A binder for this site on PqqD, the peptide chaperone of pyrroloquinoline quinone biosynthesis, faces a chemically mixed surface. Greasy helical side chains lie beside exposed backbone groups, with charged residues of both signs nearby, and any polar group that is buried needs a partner to replace the water it loses.

The target, from a member of the candidate bacterial phyla, had this sequence: MSAVSPDNRPRLAPKARLRWDRKAARYMLLYPERGLVLNATAADVVQLCTGEHTVGVIVERLTAKYAAQPREAIEQEVLTFLTRMAERGLIRNGDD

The starting binder was a nanobody, numbered here sequentially along its chain: QVQLVESGGGLVQAGGSLRLSCAASGLNINSFNMGWFRQAPGKEREFVAAIDYNGNTQYADSVKGRFTISRDNSKNTQYLQMNSLKPEDTAVYYCAALSRLTSLDAEDVKYWGQGTQVTVSS

Predicted starting complex, target first:
Amino acid sequence: MSAVSPDNRPRLAPKARLRWDRKAARYMLLYPERGLVLNATAADVVQLCTGEHTVGVIVERLTAKYAAQPREAIEQEVLTFLTRMAERGLIRNGDD
Amino acid sequence: QVQLVESGGGLVQAGGSLRLSCAASGLNINSFNMGWFRQAPGKEREFVAAIDYNGNTQYADSVKGRFTISRDNSKNTQYLQMNSLKPEDTAVYYCAALSRLTSLDAEDVKYWGQGTQVTVSS
């Protein structure tokens, strides 16, 4: 079961770290064998993946930042992204 | 049906320039972040450049300062201007459509073009 839902409280997996690369001016999601470069919006989402916020709250914060975009589109993009990260074992997507 | 069609590839001497184009159909590029990836023989497809819908750009370190990505929403087309080309830039270059929320890894690309060959001779 890898799908993330709005009521989940995603958190970054213990093996993963979000790092700002000063030289390249970009965020990387680092885990034992590789780094994954994130775009700025994806990095904003990962920064909120502390286990303290539901996906719904994360979407609300992005909607405030990206007000020109429909909330429903932002929500679907967040759910899709987090589901992909959970499938890679980089995000834990539930209370378990 | 989504299609991304690259053009502008070819053979060029080191130090030369090429301009790649990617015309999109079946999607509106202003709804996507757009990018370029490349694949040299025997290597994995690697990120080259991306441009978001606000015009902010990201580049691979190996091309920064030499390549410029741009988009023309009225023509539903993105471009990659490649200057100061080096033999190590030899690869098939792929147009890519990306979600607005994404990694820049090839596995997260939503739609791919067919690719266009760029060959830089020394």
């Amino acid at each position: 079961m890898s799908a993330v839902s709005p009521d989940n409280r995603p958190r970054l997996a213990p093996k993963a770290r979000l790092r700002w690369d000063r030289k390249a001016a970009r965020y990387m999601l680092l885990y034992p064998e590789r780094g994954l470069v994130l775009n700025a919006t994806a990095a904003d989402v990962v920064q909120l993946c502390t286990g303290e916020h539901t996906v719904g709250v994360i979407v609300e914060r992005l909607t405030a930042k990206y007000a020109a975009q429909p909330r429903e589109a932002i929500e679907q993009e967040v759910l899709t992204f987090l589901t992909r990260m959970a499938e890679r074992g980089l995000i834990r997507n539930g209370d378990d | 049906q989504v299609q991304l069609v690259e053009s502008g590839g070819g053979l060029v001497q080191a130090g030369g320039s090429l301009r790649l184009s990617c015309a999109a159909s079946g999607l509106n590029i202003n709804s996507f972040n757009m990018g370029w990836f490349r694949q040299a023989p025997g290597k994995e497809r690697e990120f080259v450049a991306a441009i978001d819908y606000n015009g902010n750009t990201q580049y691979a370190d190996s091309v920064k300062g030499r390549f410029t990505i741009s988009r023309d929403n009225s023509k539903n087309t993105q471009y990659l201007q490649m200057n100061s080309l080096k033999p190590e830039d030899t690869a098939v270059y792929y147009c890519a459509a990306l979600s607005r929320l994404t990694s820049l890894d090839a596995e997260d690309v939503k739609y791919w073009g067919q690719g266009t060959q760029v060959t830089v001779s020394s």

All structures and binding outcomes below came from computational prediction, and none was measured. Each trial altered the baseline, meaning the best design up to that point.

The first trial, Thr102→Ser, changed a CDR3 residue whose backbone hydrogen-bonded to the backbone of the target's Asn39. The modelled interface deteriorated. Serine kept that bond, so the contacts did not explain the loss, although threonine's methyl group may have helped shape the loop.

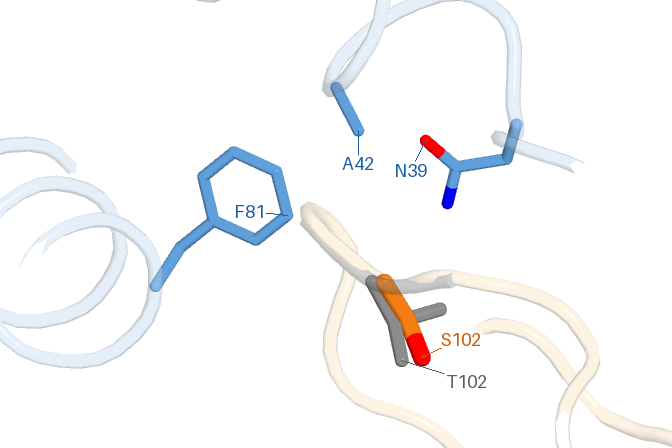
Thr102→Ser near target Asn39, Ala42 and Phe81, with the old side chain gray, the new one orange and target residues blue. Each close-up shows one of several predicted models, with close polar atoms joined by dashes; the text goes by what most predictions agree on, which may be fewer bonds.

Gln58→Asn shortened a CDR2 side chain that only grazed target Arg26, Val37, Leu38 and Asn39. The design ranked about level with the baseline and was not kept. Asparagine still brushed Arg26 and Val37, and such light contact probably left little to gain or lose.

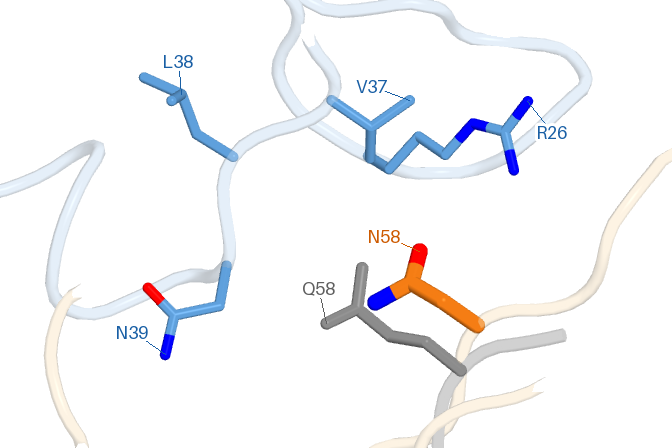
Gln58→Asn beside target Arg26, Val37, Leu38 and Asn39.

Next came Arg100→Gly/Leu101→Gly in CDR3. The arginine had hydrogen-bonded to target Asn39 and Gln69 and leaned on Glu77, while the leucine nestled among Thr41, Ala42, Val45, Glu77, Val78 and Phe81. The calculation strongly disfavored the pair and found no reliable binding position. Glycines remove side-chain contacts and loosen a loop, and either effect could have been responsible.

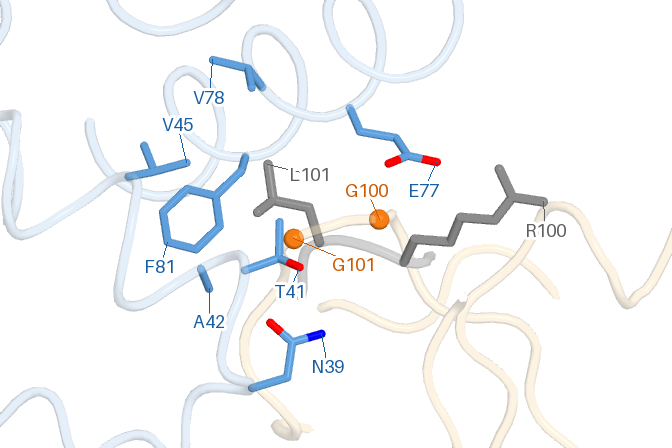
Arg100→Gly/Leu101→Gly with target Asn39, Thr41, Val45, Glu77 and Phe81.

Thr102→Ile/Ser103→Tyr enlarged both the residue paired with target Asn39 and its neighbor, which rested against target Leu36. This variant ranked far worse. Its placement was too uncertain for contacts to be read, and neither substitution could be singled out.

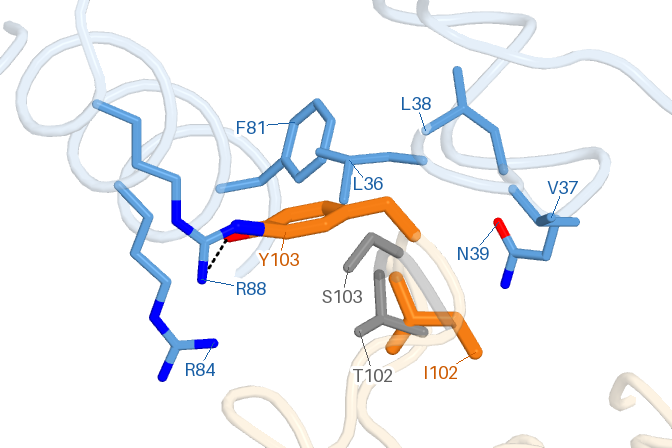
Thr102→Ile/Ser103→Tyr near target Leu36, Asn39, Phe81 and Arg88.

Thr102→Ile/Asp105→Glu combined the same change opposite target Asn39 with a longer acid in place of an aspartate touching target Leu36. It came out far behind in the prediction, again without a dependable pose. The shared isoleucine was a suspect, but it was never tried alone.

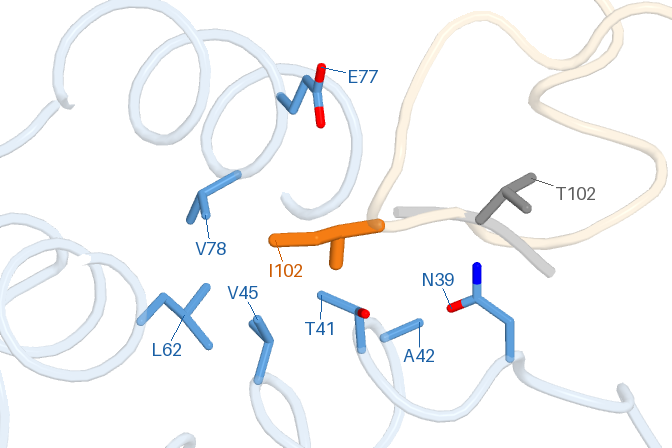
Thr102→Ile, laid onto the earlier design's pose, near target Asn39, Thr41 and Ala42.

Thr102→His put a polar ring on the residue that paired with target Asn39. The ranking hardly moved, and threonine stayed. Histidine preserved the backbone pairing and added hydrogen bonds and packing with Asn39, while the binder's Arg100 gained a backbone hydrogen bond to target Glu77. Extra contacts did not guarantee a better prediction.

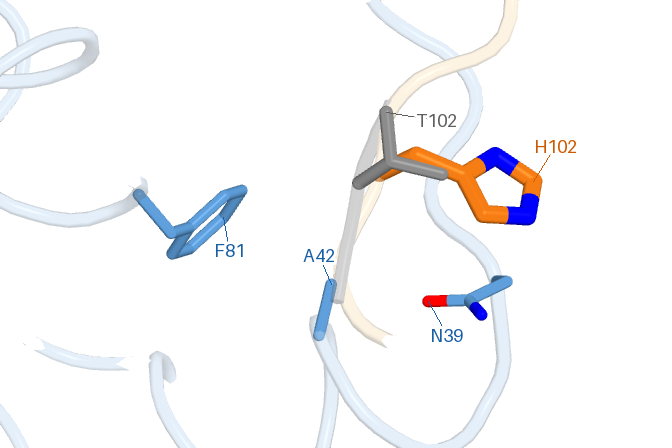
Thr102→His beside target Asn39, Ala42 and Phe81.

Ser103→His replaced the small side chain lying against target Leu36. The modelled interface deteriorated sharply, and the nanobody could no longer be placed with confidence. A bulky polar ring may have been hard to accommodate among the target's leucines.

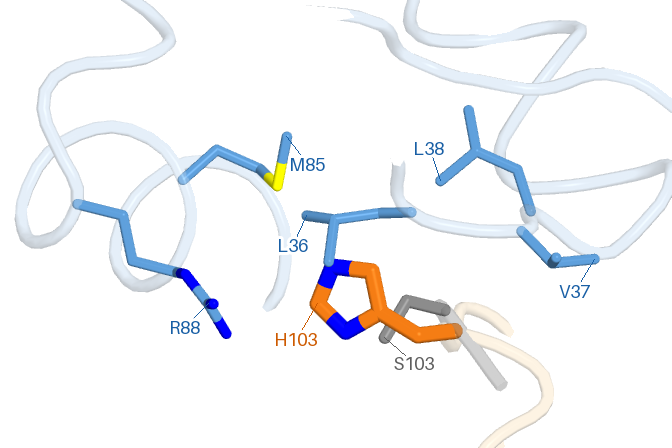
Ser103→His near target Leu36, Leu38, Met85 and Arg88.

Glu107→Arg/Asp108→Met removed two CDR3 acids, each salt-bridged to target Arg88. The calculation was essentially indifferent, so the baseline stood. The new arginine lay against Arg88 despite their like charges, and methionine settled onto target Phe81, Arg84 and Met85. Nonpolar contact may have offset the lost charge pairing.

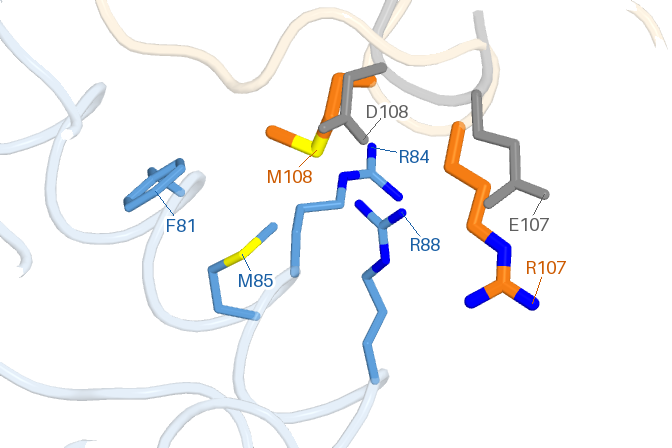
Glu107→Arg/Asp108→Met with target Phe81, Arg84, Met85 and Arg88.

In Ser103→Asn/Leu104→Met, the serine had touched target Leu36, and the leucine had met target Val37 through both packing and a backbone hydrogen bond. The result ranked much worse and yielded no trustworthy complex. An amide in greasy surroundings or a more flexible side chain against Val37 might have been the cause.

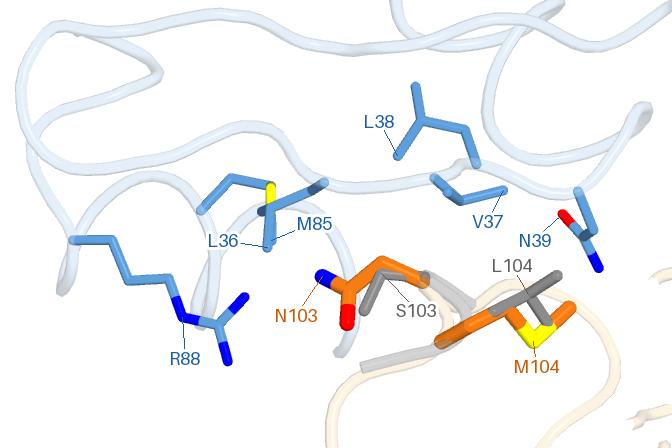
Ser103→Asn/Leu104→Met near target Leu36, Val37, Leu38 and Asn39.

Ser103→Glu brought a negative charge to the position beside target Leu36. It was heavily disfavored by the calculation, which left the binding position unresolved. Stripping water from a carboxylate is costly, and the target's nearby arginines apparently did not compensate.

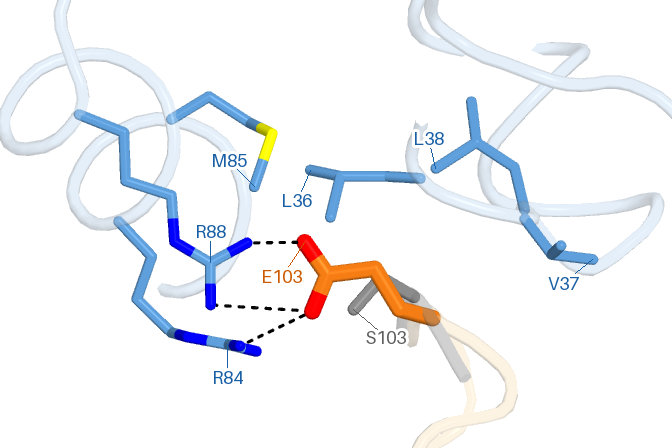
Ser103→Glu near target Leu36, Leu38, Arg84 and Arg88.

Asn33→Thr altered a CDR1 residue in only glancing contact with target Asn39. The modelled interface improved, and this became the baseline. Threonine hydrogen-bonded to Asn39, the binder's Tyr53 came to rest on target Gln69, and its Arg100 gained a backbone hydrogen bond to target Glu77. A well-placed hydroxyl may have helped seat the neighboring loops.

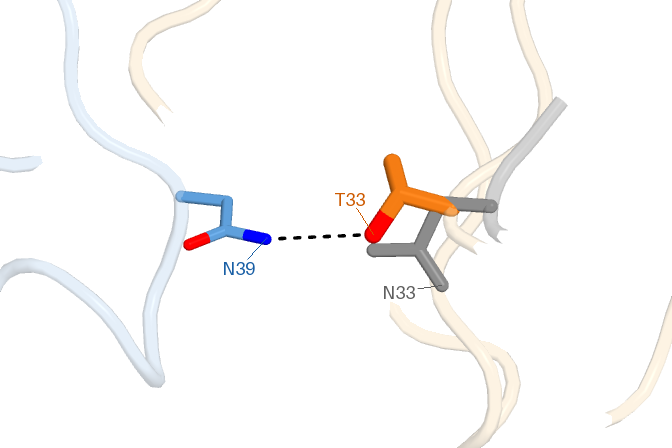
Asn33→Thr beside target Asn39.

Leu101→His/Leu104→Ser made two leucines polar, one from the target's hydrophobic patch around Val78 and Phe81 and one from its contact with Val37. The variant fell far behind in the prediction, with no credible pose. Lost hydrophobic burial was the likely reason, though each position's share was unknown.

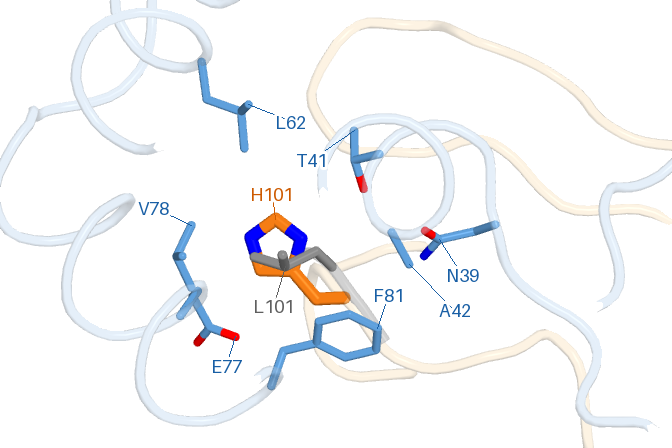
Leu101→His among target Thr41, Ala42, Val78 and Phe81.

Gln58→Asn/Ser103→Phe changed a glutamine that by now hydrogen-bonded to the backbone of target Leu38, along with the serine against Leu36. The pair ranked better, and both were carried forward. Asn58 made only faint contact, whereas Phe103 reached target Leu29, Leu36, Leu38, Phe81, Met85, Arg88 and Leu90, and the binder's Leu104 added contact with Asn39. A nonpolar ring plausibly suited this pocket better than histidine or glutamate, but those had been tried on an earlier baseline, and this trial did not isolate phenylalanine.

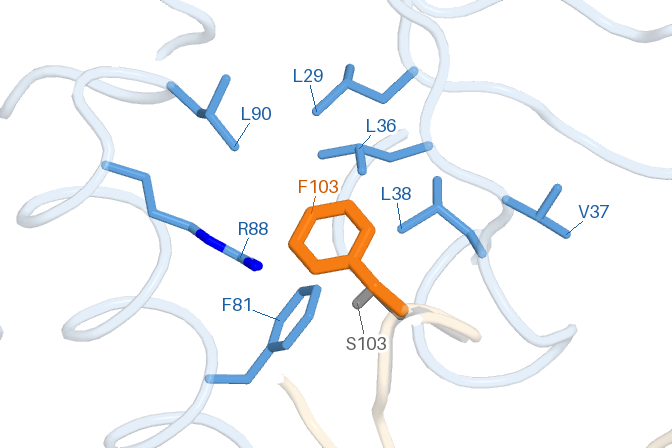
Ser103→Phe among target Leu29, Leu36, Leu38, Phe81 and Leu90.

Leu101→Ile/Glu107→Ser followed. The leucine had sat against target Thr41, Ala42, Val45, Val78 and Phe81, and the glutamate had a salt bridge to Arg88 and a backbone hydrogen bond to Arg84. The calculation favored the combination, making it the new baseline. Isoleucine stayed in the patch, trading Val45 for Glu77, and serine hydrogen-bonded to both arginines. The gain could have come from the reshaped hydrophobic contact, the shorter polar side chain or both.

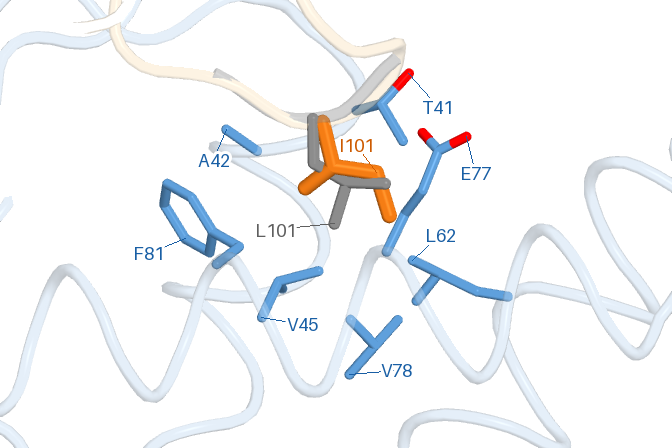
Leu101→Ile among target Thr41, Ala42, Val45, Glu77, Val78 and Phe81.

Ser99→Gly/Phe103→Ser trimmed a CDR3 serine that skimmed target Asn39 and Glu77, and took the ring out of the leucine-lined pocket. The prediction was about unchanged, and neither substitution was adopted. Gly99 remained in light contact, Ser103 touched only Leu36, and the binder's Leu104 lost contact with Asn39. Meanwhile its Tyr53 gained a hydrogen bond to target Thr41 and its Asp61 moved away from the like-charged target Asp21, which may have balanced the losses.

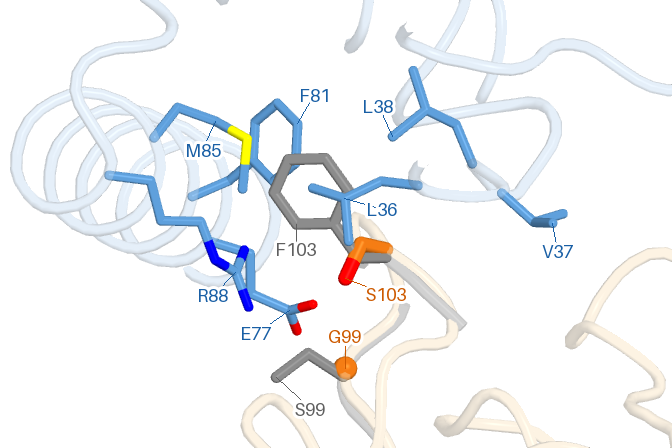
Ser99→Gly/Phe103→Ser with target Leu36, Leu38, Glu77 and Phe81.

Phe103→Ser on its own removed the same broad contact with target Leu29, Leu36, Leu38 and their neighbors. It too ranked about even, and phenylalanine was retained. Serine again touched just Leu36, so the ring was dispensable in this baseline, a result its extensive packing did not explain.

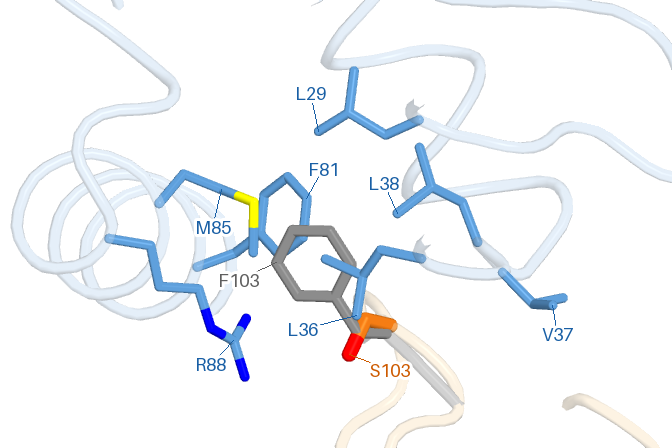
Phe103→Ser with target Leu29, Leu36, Leu38, Phe81 and Met85.

The best design carried Asn33→Thr/Gln58→Asn/Leu101→Ile/Ser103→Phe/Glu107→Ser. It ranked far better than the start and had a confidently predicted interface.

Its sequence was: QVQLVESGGGLVQAGGSLRLSCAASGLNINSFTMGWFRQAPGKEREFVAAIDYNGNTNYADSVKGRFTISRDNSKNTQYLQMNSLKPEDTAVYYCAALSRITFLDASDVKYWGQGTQVTVSS

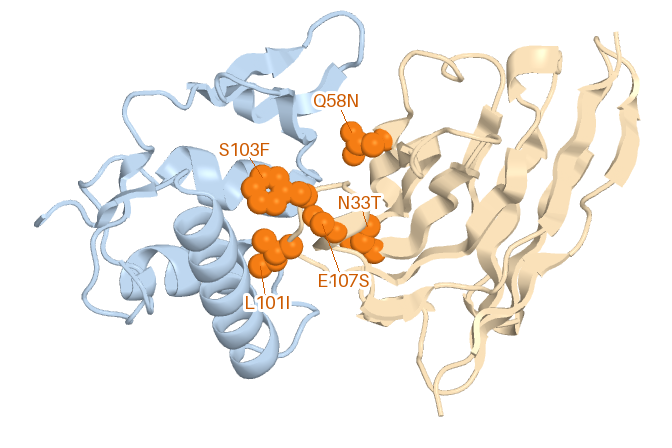
The final complex, with the target pale blue, the binder pale orange and the side chains that differ from the start as orange spheres.

The predictions favored a CDR3 that paired its backbone at positions 102 and 104 with target Asn39 and Val37, and that placed leucine or isoleucine at 101 against Val78 and Phe81. The best design also kept Leu104 against Val37 and Arg100 against Gln69 and Glu77. Threonine at 33, hydrogen-bonded to Asn39, was the only substitution favored on its own. Position 102 accepted threonine or histidine, and 103 accepted small serine or nonpolar phenylalanine. Around target Arg84 and Arg88, the best design used Ser107 with Asp105 and Asp108, though salt bridges from 107 and 108 appeared replaceable.

The predictions argued against histidine or glutamate at 103 and serine at 102. On evidence from paired substitutions only, they also discouraged isoleucine at 102, tyrosine or asparagine at 103, glycines at 100 and 101, and polar residues at 101 and 104.